The target is the phage terminase large subunit-like protein from Sphingomonas, and the chain used here may be only one domain of it: MLTGDDAIARIKLCTATGGQVLGVDGIEIAAEGHVGRLDLILDLSARAITPEAAGQEAIGFVGAHAADNILFDVVTGHPEDVA
The starting binder is an antibody Fv, a heavy-chain and a light-chain variable domain, with each chain numbered sequentially from its first residue: VH: QVQLQQSGPELVRPGVSVKISCKGSGYTFNDGLIHWVKQSHAKSLEWIGVFYPPDGNTNYNQKFKGRATMTVDKSSSTAYMELARLTSEDSAIYYCARTTVENYILSAMDYWGQGTSVTVSS VL: DIVLTQSPASLAVSLGQRATISCRASESLSVLNNNYLNWFQQKPGQPPKLLISAASNLESGVPARFIGSGSGTDFSLNIHPVEEDDTAMYFCQQDLLNPATFGGGTKLEIK

Co-folded model of the target and the binder:
Amino acid sequence: MLTGDDAIARIKLCTATGGQVLGVDGIEIAAEGHVGRLDLILDLSARAITPEAAGQEAIGFVGAHAADNILFDVVTGHPEDVA
Amino acid sequence: QVQLQQSGPELVRPGVSVKISCKGSGYTFNDGLIHWVKQSHAKSLEWIGVFYPPDGNTNYNQKFKGRATMTVDKSSSTAYMELARLTSEDSAIYYCARTTVENYILSAMDYWGQGTSVTVSS
Amino acid sequence: DIVLTQSPASLAVSLGQRATISCRASESLSVLNNNYLNWFQQKPGQPPKLLISAASNLESGVPARFIGSGSGTDFSLNIHPVEEDDTAMYFCQQDLLNPATFGGGTKLEIK
């Protein structure tokens, strides 16, 4: 699980090296532990998009939702695994 | 102390391939990525692609995909870029450049090779 | 692809004066607190040399008279005071999204 800045760095490294971002999940830091947020799920795994387009959407998602109490889980794969 | 040393000038006919080398020294070669950049006359710069030595992953500019092939020989810390089916529009200076990765953060292209001139003439 | 538009294409500046080079991006290069815009200097017969990363971070060994600024889609490189050694081409470059792209360049001459 990553801060917003660390998630952006991870997404950029993934796309720079030809990897496919499959999704990004936002996770809230709460008193009883880490809580998944249903409103903070980006699922790109079923979409026929380029690695670059997936990276752009993932970067935008993290940029829009980053906060002190939000962590991100970035899911990656290779383009052939997406099909 | 970081150096990227490229192979010498190439003069070739249209339709052939050229393979350019880029030898890295003064740093741990696997700690970063090797980029290739074309500079045509009129000084415009175009990114060709990048190679990540640890796992061999690549990303190509679509303009060059299918014609450019990037490889690495880790044992000699040398990157290669082969450009196929050359035309006069491929006459340019070709650079390698590195970015480093620390804690998953990519740097800017901080060190460049001296450039390799490729001239395609009929 | 993110298009970077530099202006002016060339400028001549008197020794000791200020040179200002502009770079405009077709899309924002800012995400959170980071700006993914770099500046390069290229003298005749040499490779590009990195001057500034992340819009404003001065690279080691680069004189403090080079000042990068801006965010979003608008960035600038200021050189003050301009010295004779500054005669070169200057390029902005984005590294937010692949393919990495460069501005068209600005030729600086000392008159």
Every structure described here, and every gain, loss or absence of change in binding, is a computational estimate and not a laboratory measurement.

Light-chain Y36L was the first swap introduced into this binder, and it was predicted to be a severe setback for binding. Position 36 sits in CDR-L1, where Tyr36 lay against the target's Lys12. Leu36 still reached Lys12, and neighboring light-chain residues even picked up contacts, Leu32 with the target's Ile8 and Asn33 with its Asp5. The contact pattern therefore doesn't account for so large a loss. The likeliest reason is that leucine lacks the aromatic ring tyrosine had set beside a lysine. The starting design remained the working design.

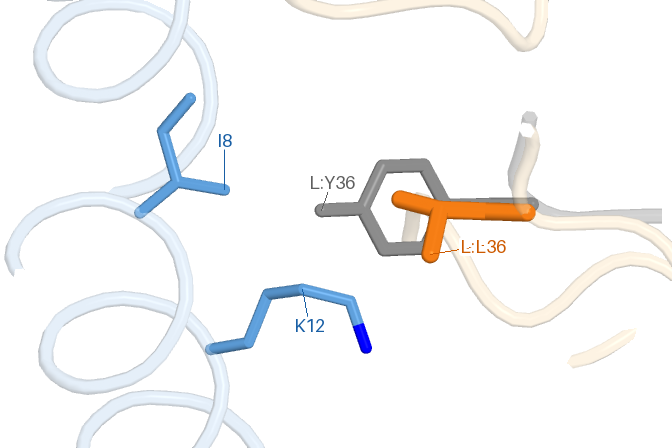
Close-up of light-chain Y36L, with the old side chain in gray, the new one in orange and the target's Ile8 and Lys12 in blue. Here and below, any dashes link polar atoms that lie close in one sampled model; a bond that most other predictions lack is treated as absent in the text.

The modeled complex suggested that heavy-chain N59L/light-chain Y36Q, compared with the working design, loosened binding to the target drastically. In CDR-H2, Asn59 had used its side chain to hydrogen-bond the backbone of the target's Thr15 and to bond Glu52, while also touching Ala16 and Gly18. Leucine can make neither hydrogen bond, and glutamine replaced the aromatic ring beside the target's Lys12. Neither new side chain was placed reliably in the model, so their contacts can't be compared. The two swaps came together, and their shares of the loss can't be separated. The design was not carried forward.

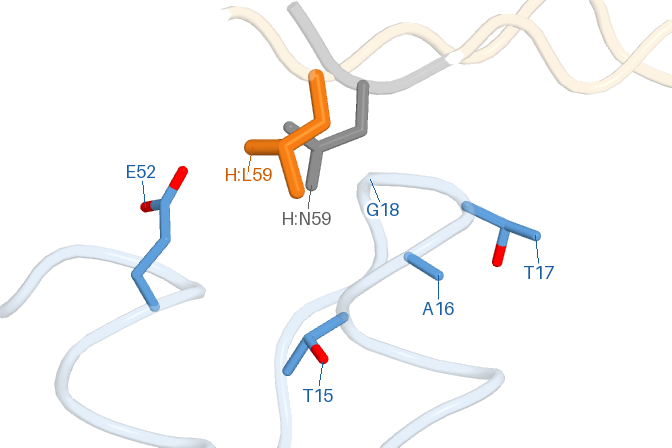
Close-up of heavy-chain N59L, with the target's Thr15, Ala16, Thr17, Gly18 and Glu52.

Consider light-chain L97H, in CDR-L3. Relative to the working design, the predicted affinity was neither raised nor lowered to any clear degree. Leu97 had rested against the target's Gln56. His97 kept that contact and added one with the target's Ile59, a greasy residue next to a polar one. Histidine is more polar than leucine, which may have offset whatever the extra contact offered. With no clear gain, Leu97 stayed in the working design.

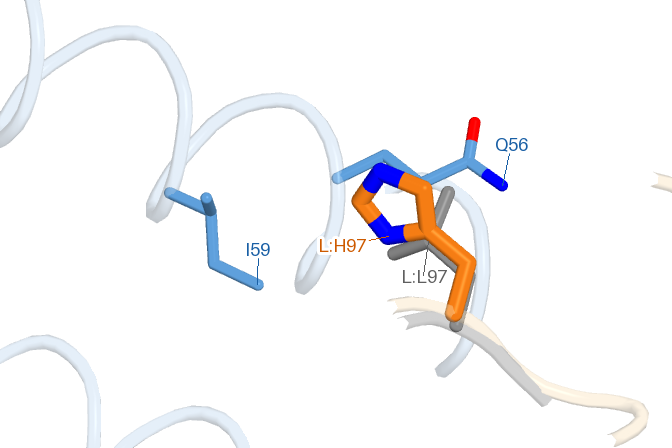
Close-up of light-chain L97H, with the target's Gln56 and Ile59.

Heavy-chain Y104T, in CDR-H3, was predicted to weaken binding to the target. Tyr104 had spread over the target's Arg10 and Leu13, covering a charged residue and a greasy one with a single side chain. Thr104 managed only marginal contact with Arg10 and the neighboring Ala9, and it lost Leu13 altogether. Threonine is probably too small to fill the space the tyrosine had occupied. The working design kept its tyrosine.

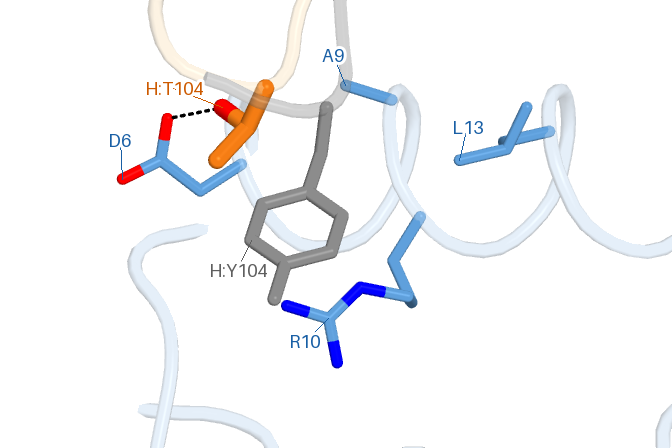
Close-up of heavy-chain Y104T, with the target's Asp6, Ala9, Arg10 and Leu13.

With heavy-chain Y104V, computed binding deteriorated sharply relative to the working design. This swap put a small, greasy side chain at the same CDR-H3 position. Val104 grazed the target's Ala9 and Leu13 and gave up Arg10. Elsewhere, heavy-chain Asn57 gained a side-chain hydrogen bond to the backbone of the target's Thr17, which evidently did not make up the difference. Valine suits a leucine chemically, so the shortfall again looks like one of size and lost aromatic surface. The design was set aside.

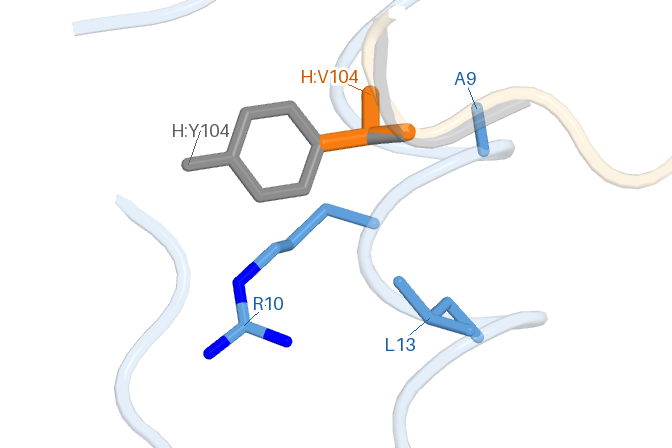
Close-up of heavy-chain Y104V, with the target's Ala9, Arg10 and Leu13.

The next change was heavy-chain N59S/light-chain N34Y, and its expected effect was a looser hold on the target. Ser59 remained near the target's Thr15, Ala16, Gly18 and Glu52 but touched them only lightly, without the hydrogen bonds Asn59 had made to Glu52 and the Thr15 backbone. In CDR-L1, Asn34 had hydrogen-bonded the target's Asp5 through its side chain. Tyr34 lay against Asp5 instead, while light-chain Asn33 took up a hydrogen bond to that aspartate. Serine is polar but shorter than asparagine, which may explain the weaker contacts at 59. Because the swaps were made together, the loss can't be pinned on either. The working design did not change.

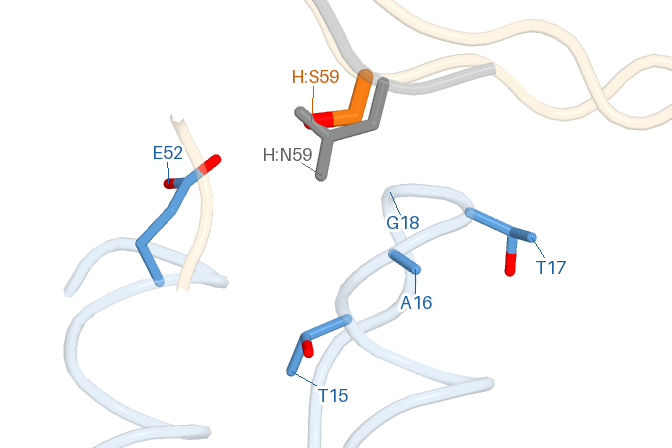
Close-up of heavy-chain N59S, with the target's Thr15, Ala16, Thr17, Gly18 and Glu52.

Introduced into this binder, heavy-chain T58Q/light-chain L32V was predicted to be an improvement for binding. In CDR-H2, Gln58 brushed the target's Thr17 and Gly18 just as lightly as Thr58 had. In CDR-L1, Val32 held on to the target's Gly4, Asp5 and Ala66 but let go of Gly63. The clearest difference was next door, where light-chain Asn33 now settled against the target's Asp5 and hydrogen-bonded it through both its backbone and its side chain. The smaller valine may have let the loop sit closer, but the paired swaps leave the credit unassigned. Both were carried forward into a new working design.

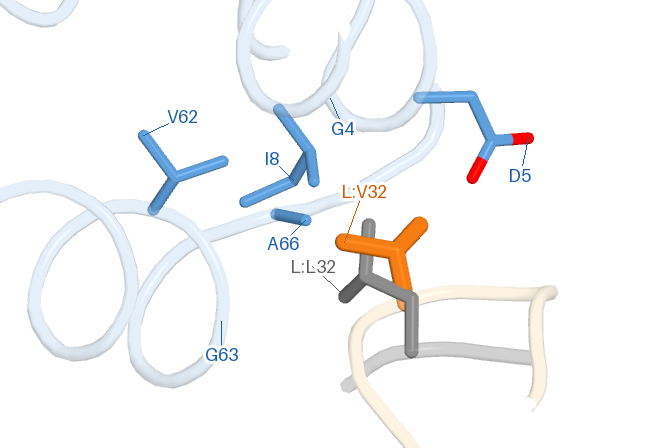
Close-up of light-chain L32V, with the target's Gly4, Asp5, Ile8, Val62, Gly63 and Ala66.

The modeled complex suggested that heavy-chain N57F/light-chain N33G, set against the new working design, loosened binding to the target. In CDR-H2, Asn57 had touched the target's Thr17 and His78 and hydrogen-bonded His78. Phe57 sat on Ala16, Thr17 and Gly18 and lost the histidine. In CDR-L1, Gly33 kept the backbone hydrogen bond to the target's Asp5, but with no side chain it could not supply the second one. Heavy-chain Asn59 also lost its hydrogen bond to the Thr15 backbone. Fewer polar bonds is a plausible reason for the decline, though which swap cost more is unknown. Neither was kept.

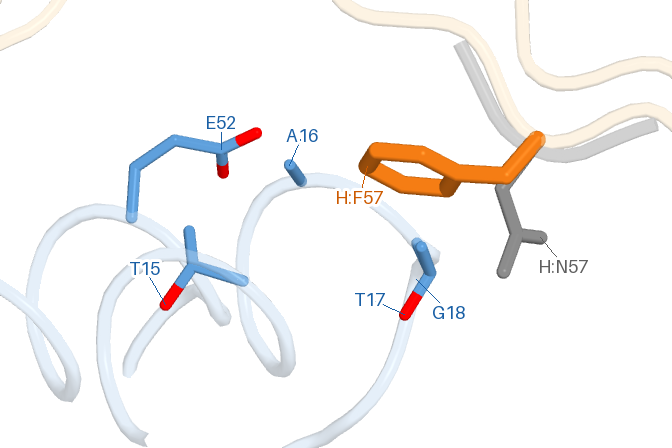
Close-up of heavy-chain N57F, with the old binder laid onto the new pose and the target's Thr15, Ala16, Thr17, Gly18 and Glu52.

Consider heavy-chain D55K, in CDR-H2. Relative to the working design, the predicted affinity of this binder for the target was raised. Asp55 had made no steady contact with the target. Lys55 came just within reach of the target's Asp81, while heavy-chain Asn57 lost its contact and hydrogen bond with His78. The direct contact was slight, so the likeliest reason is charge: the swap replaced a negative side chain with a positive one near an acidic target residue. Lys55 was carried forward.

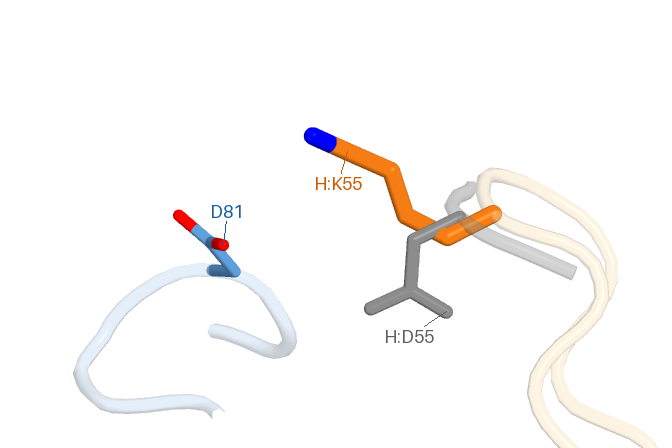
Close-up of heavy-chain D55K, with the target's Asp81.

Heavy-chain Y104F was predicted to leave binding to the target essentially unchanged. In the working design, Tyr104 lay over the target's Arg10, Leu13 and Ala83, and Phe104 covered the same three residues. The only other difference noted was that heavy-chain Leu106 drew away from Leu13. The swap removes a hydroxyl and keeps the ring, so the ring is probably what matters most here. Tyr104 stayed in place, as there was no clear gain to take.

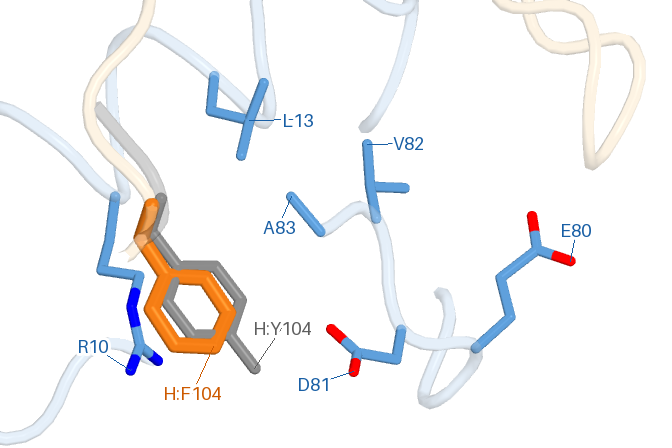
Close-up of heavy-chain Y104F, with the target's Arg10, Leu13, Glu80, Asp81, Val82 and Ala83.

With heavy-chain N59W/L106M, computed binding to the target deteriorated heavily relative to the working design. Asn59 had hydrogen-bonded the target's Glu52 and the Thr15 backbone and touched Gly18. Trp59 kept only a contact with Glu52. In CDR-H3, Leu106 had rested on the target's Leu13, and Met106 reached more widely, to Lys12, Leu13 and Ala16. Tryptophan is much bulkier than asparagine and poorly matched to its polar role, a likely source of trouble. Still, the swaps were tested as a pair, and methionine's part in the result is unresolved. The working design stood.

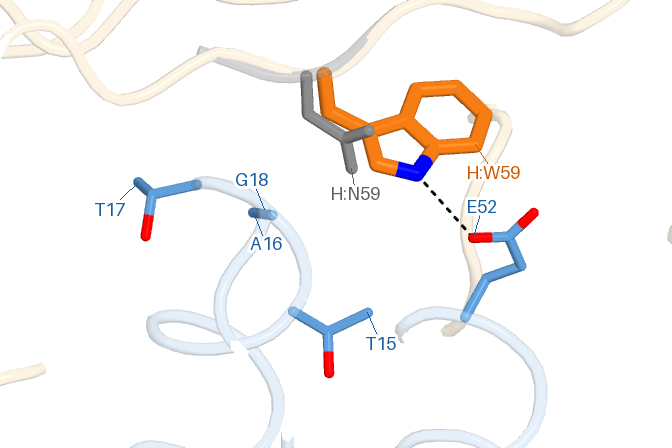
Close-up of heavy-chain N59W, with the target's Thr15, Ala16, Thr17, Gly18 and Glu52.

The following change was heavy-chain V101Y, in CDR-H3, and its predicted effect on the binder's hold on the target was a looser one. Val101 had sat against the target's Leu13, and Tyr101 did the same. The differences lay around it: heavy-chain Tyr104 left Leu13 for the target's Leu2 and Asp6, and heavy-chain Leu106 moved from Leu13 to Lys12. A larger side chain at 101 may have crowded its neighbors off the leucine. Val101 was retained.

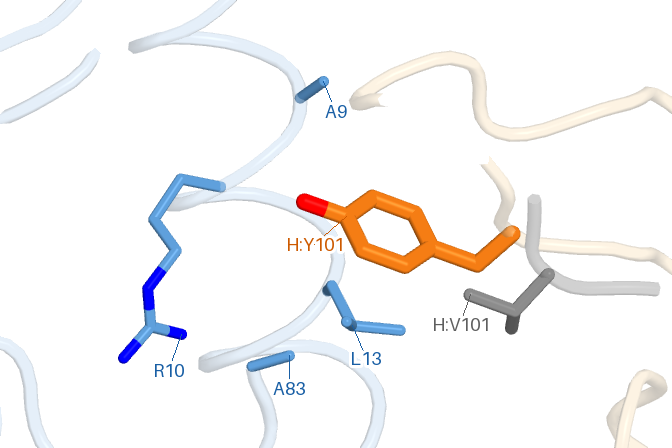
Close-up of heavy-chain V101Y, with the target's Ala9, Arg10, Leu13 and Ala83.

Introduced into this binder, heavy-chain Y104K was predicted to be a setback for binding. Lys104 formed a salt bridge with the target's Asp81, but it also placed a positive charge close to the target's Arg10, and the contacts with Leu13 and Ala83 were gone. Heavy-chain Val101 gained a contact with the target's Val82, while Asn59 lost the one with Gly18. Repulsion from the arginine, together with the missing ring, probably outweighed the new salt bridge. Tyr104 remained.

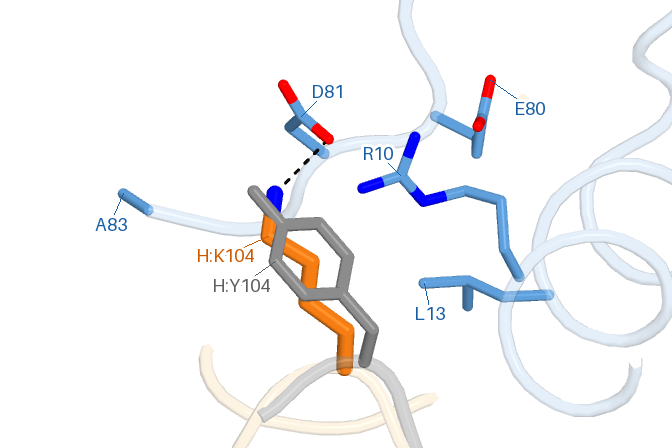
Close-up of heavy-chain Y104K, with the target's Arg10, Leu13, Glu80, Asp81 and Ala83.

The modeled complex suggested that light-chain L97Y, compared with the working design, tightened binding to the target. Leu97 had touched the target's Gln56, and Tyr97 covered both Gln56 and Ile59. Around it, light-chain Leu96 reached the target's Lys12, light-chain Asn98 hydrogen-bonded Glu52, and heavy-chain Asn57 hydrogen-bonded His78. Tyrosine's broad ring can cover a greasy residue and a polar one together, which probably helped. Histidine had touched the same pair without a clear gain, but it is smaller and was tried in an earlier background. Tyr97 entered the working design.

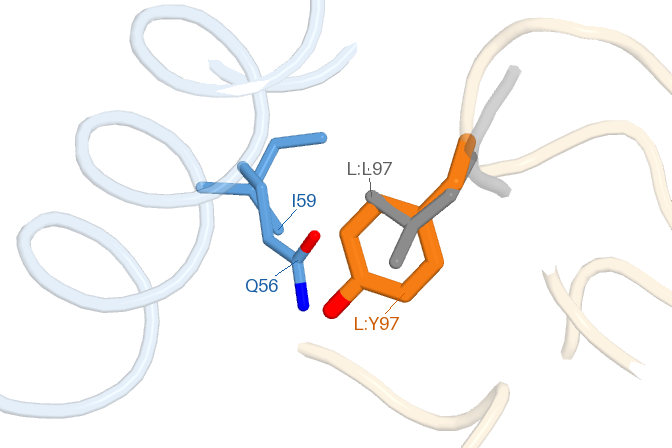
Close-up of light-chain L97Y, with the target's Gln56 and Ile59.

Consider light-chain Y97S, at the same CDR-L3 position. Relative to the working design, the predicted affinity was lowered by a wide margin. Ser97 only skimmed the target's Gln56 and lost Ile59. Nearby, light-chain Leu96 lost its contact with Lys12 and light-chain Asn98 its contact with Thr15, though heavy-chain Asn59 gained a hydrogen bond to Glu52. Serine is small and polar, too slight to cover what the tyrosine had covered. The swap was dropped.

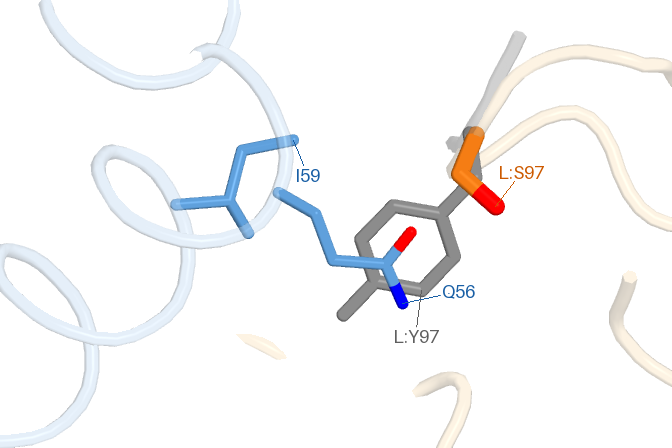
Close-up of light-chain Y97S, with the target's Gln56 and Ile59.

Heavy-chain Y104F, made again in the updated background, was predicted to leave binding to the target about as it was. Tyr104 had lain against the target's Arg10, Leu13 and Val82. Phe104 kept Arg10 and Leu13 and traded Val82 for Ala83, while heavy-chain Asn57 picked up a contact with Val82. As before, keeping the ring seems to have been enough. The tyrosine was left in place.

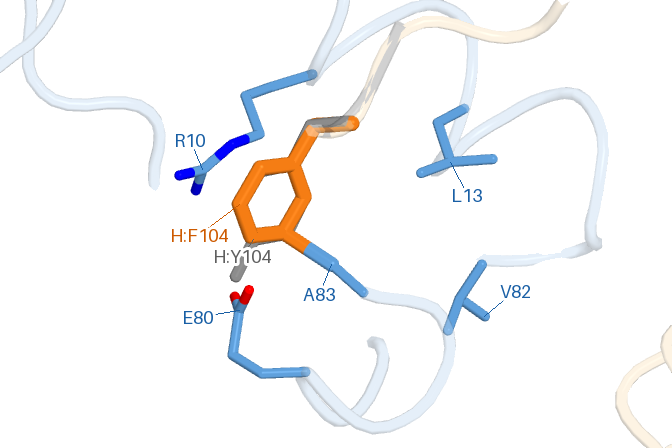
Close-up of heavy-chain Y104F in the later background, with the target's Arg10, Leu13, Glu80, Val82 and Ala83.

The best design overall was therefore the one reached with light-chain L97Y. It carries heavy-chain D55K and T58Q with light-chain L32V and L97Y, and it is predicted to bind far better than the starting design: VH: QVQLQQSGPELVRPGVSVKISCKGSGYTFNDGLIHWVKQSHAKSLEWIGVFYPPKGNQNYNQKFKGRATMTVDKSSSTAYMELARLTSEDSAIYYCARTTVENYILSAMDYWGQGTSVTVSS VL: DIVLTQSPASLAVSLGQRATISCRASESLSVVNNNYLNWFQQKPGQPPKLLISAASNLESGVPARFIGSGSGTDFSLNIHPVEEDDTAMYFCQQDLYNPATFGGGTKLEIK

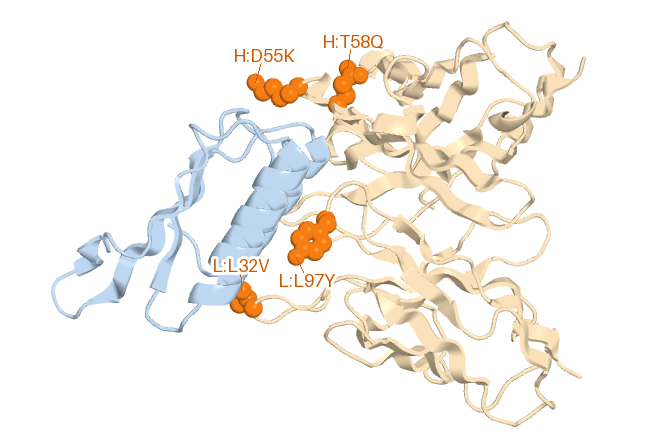
The whole final complex, with the target in pale blue, the binder in pale orange and the side chains that differ from the start as orange spheres.

Taken together, the predictions favor a binder that sets broad aromatic side chains over the target's mixed greasy and polar patches. Heavy-chain position 104 is the best-tested case. Tyrosine and phenylalanine were interchangeable over Arg10 and Leu13, whereas threonine, valine and lysine all lost ground. Light-chain position 97 also favored tyrosine, over Gln56 and Ile59. Leucine and histidine were roughly equal there, and serine was much poorer. Light-chain Tyr36, beside Lys12, appears worth keeping, since leucine alone was costly.

Charge matters at the edges. A lysine at heavy-chain 55 is favored near the target's Asp81, and the final model shows a salt bridge between them. A lysine at heavy-chain 104 is not, probably because Arg10 is so close.

Heavy-chain Asn59, whose side chain bonds the backbone of Thr15 and Ala16 in the final model, looks best left alone. Leucine, serine and tryptophan all accompanied losses there, though always alongside a second swap. The light-chain asparagines at 33 and 34 hydrogen-bond Asp5 and seem worth preserving, with the same reservation. Heavy-chain 101 favors a compact valine against Leu13 over a tyrosine. Light-chain Val32 and heavy-chain Gln58 arrived together, so the predictions support the pair without showing which one helped.

The things to avoid, then, are small side chains where a ring covers the target, added positive charge beside Arg10, and bulky or greasy replacements where asparagine makes polar bonds.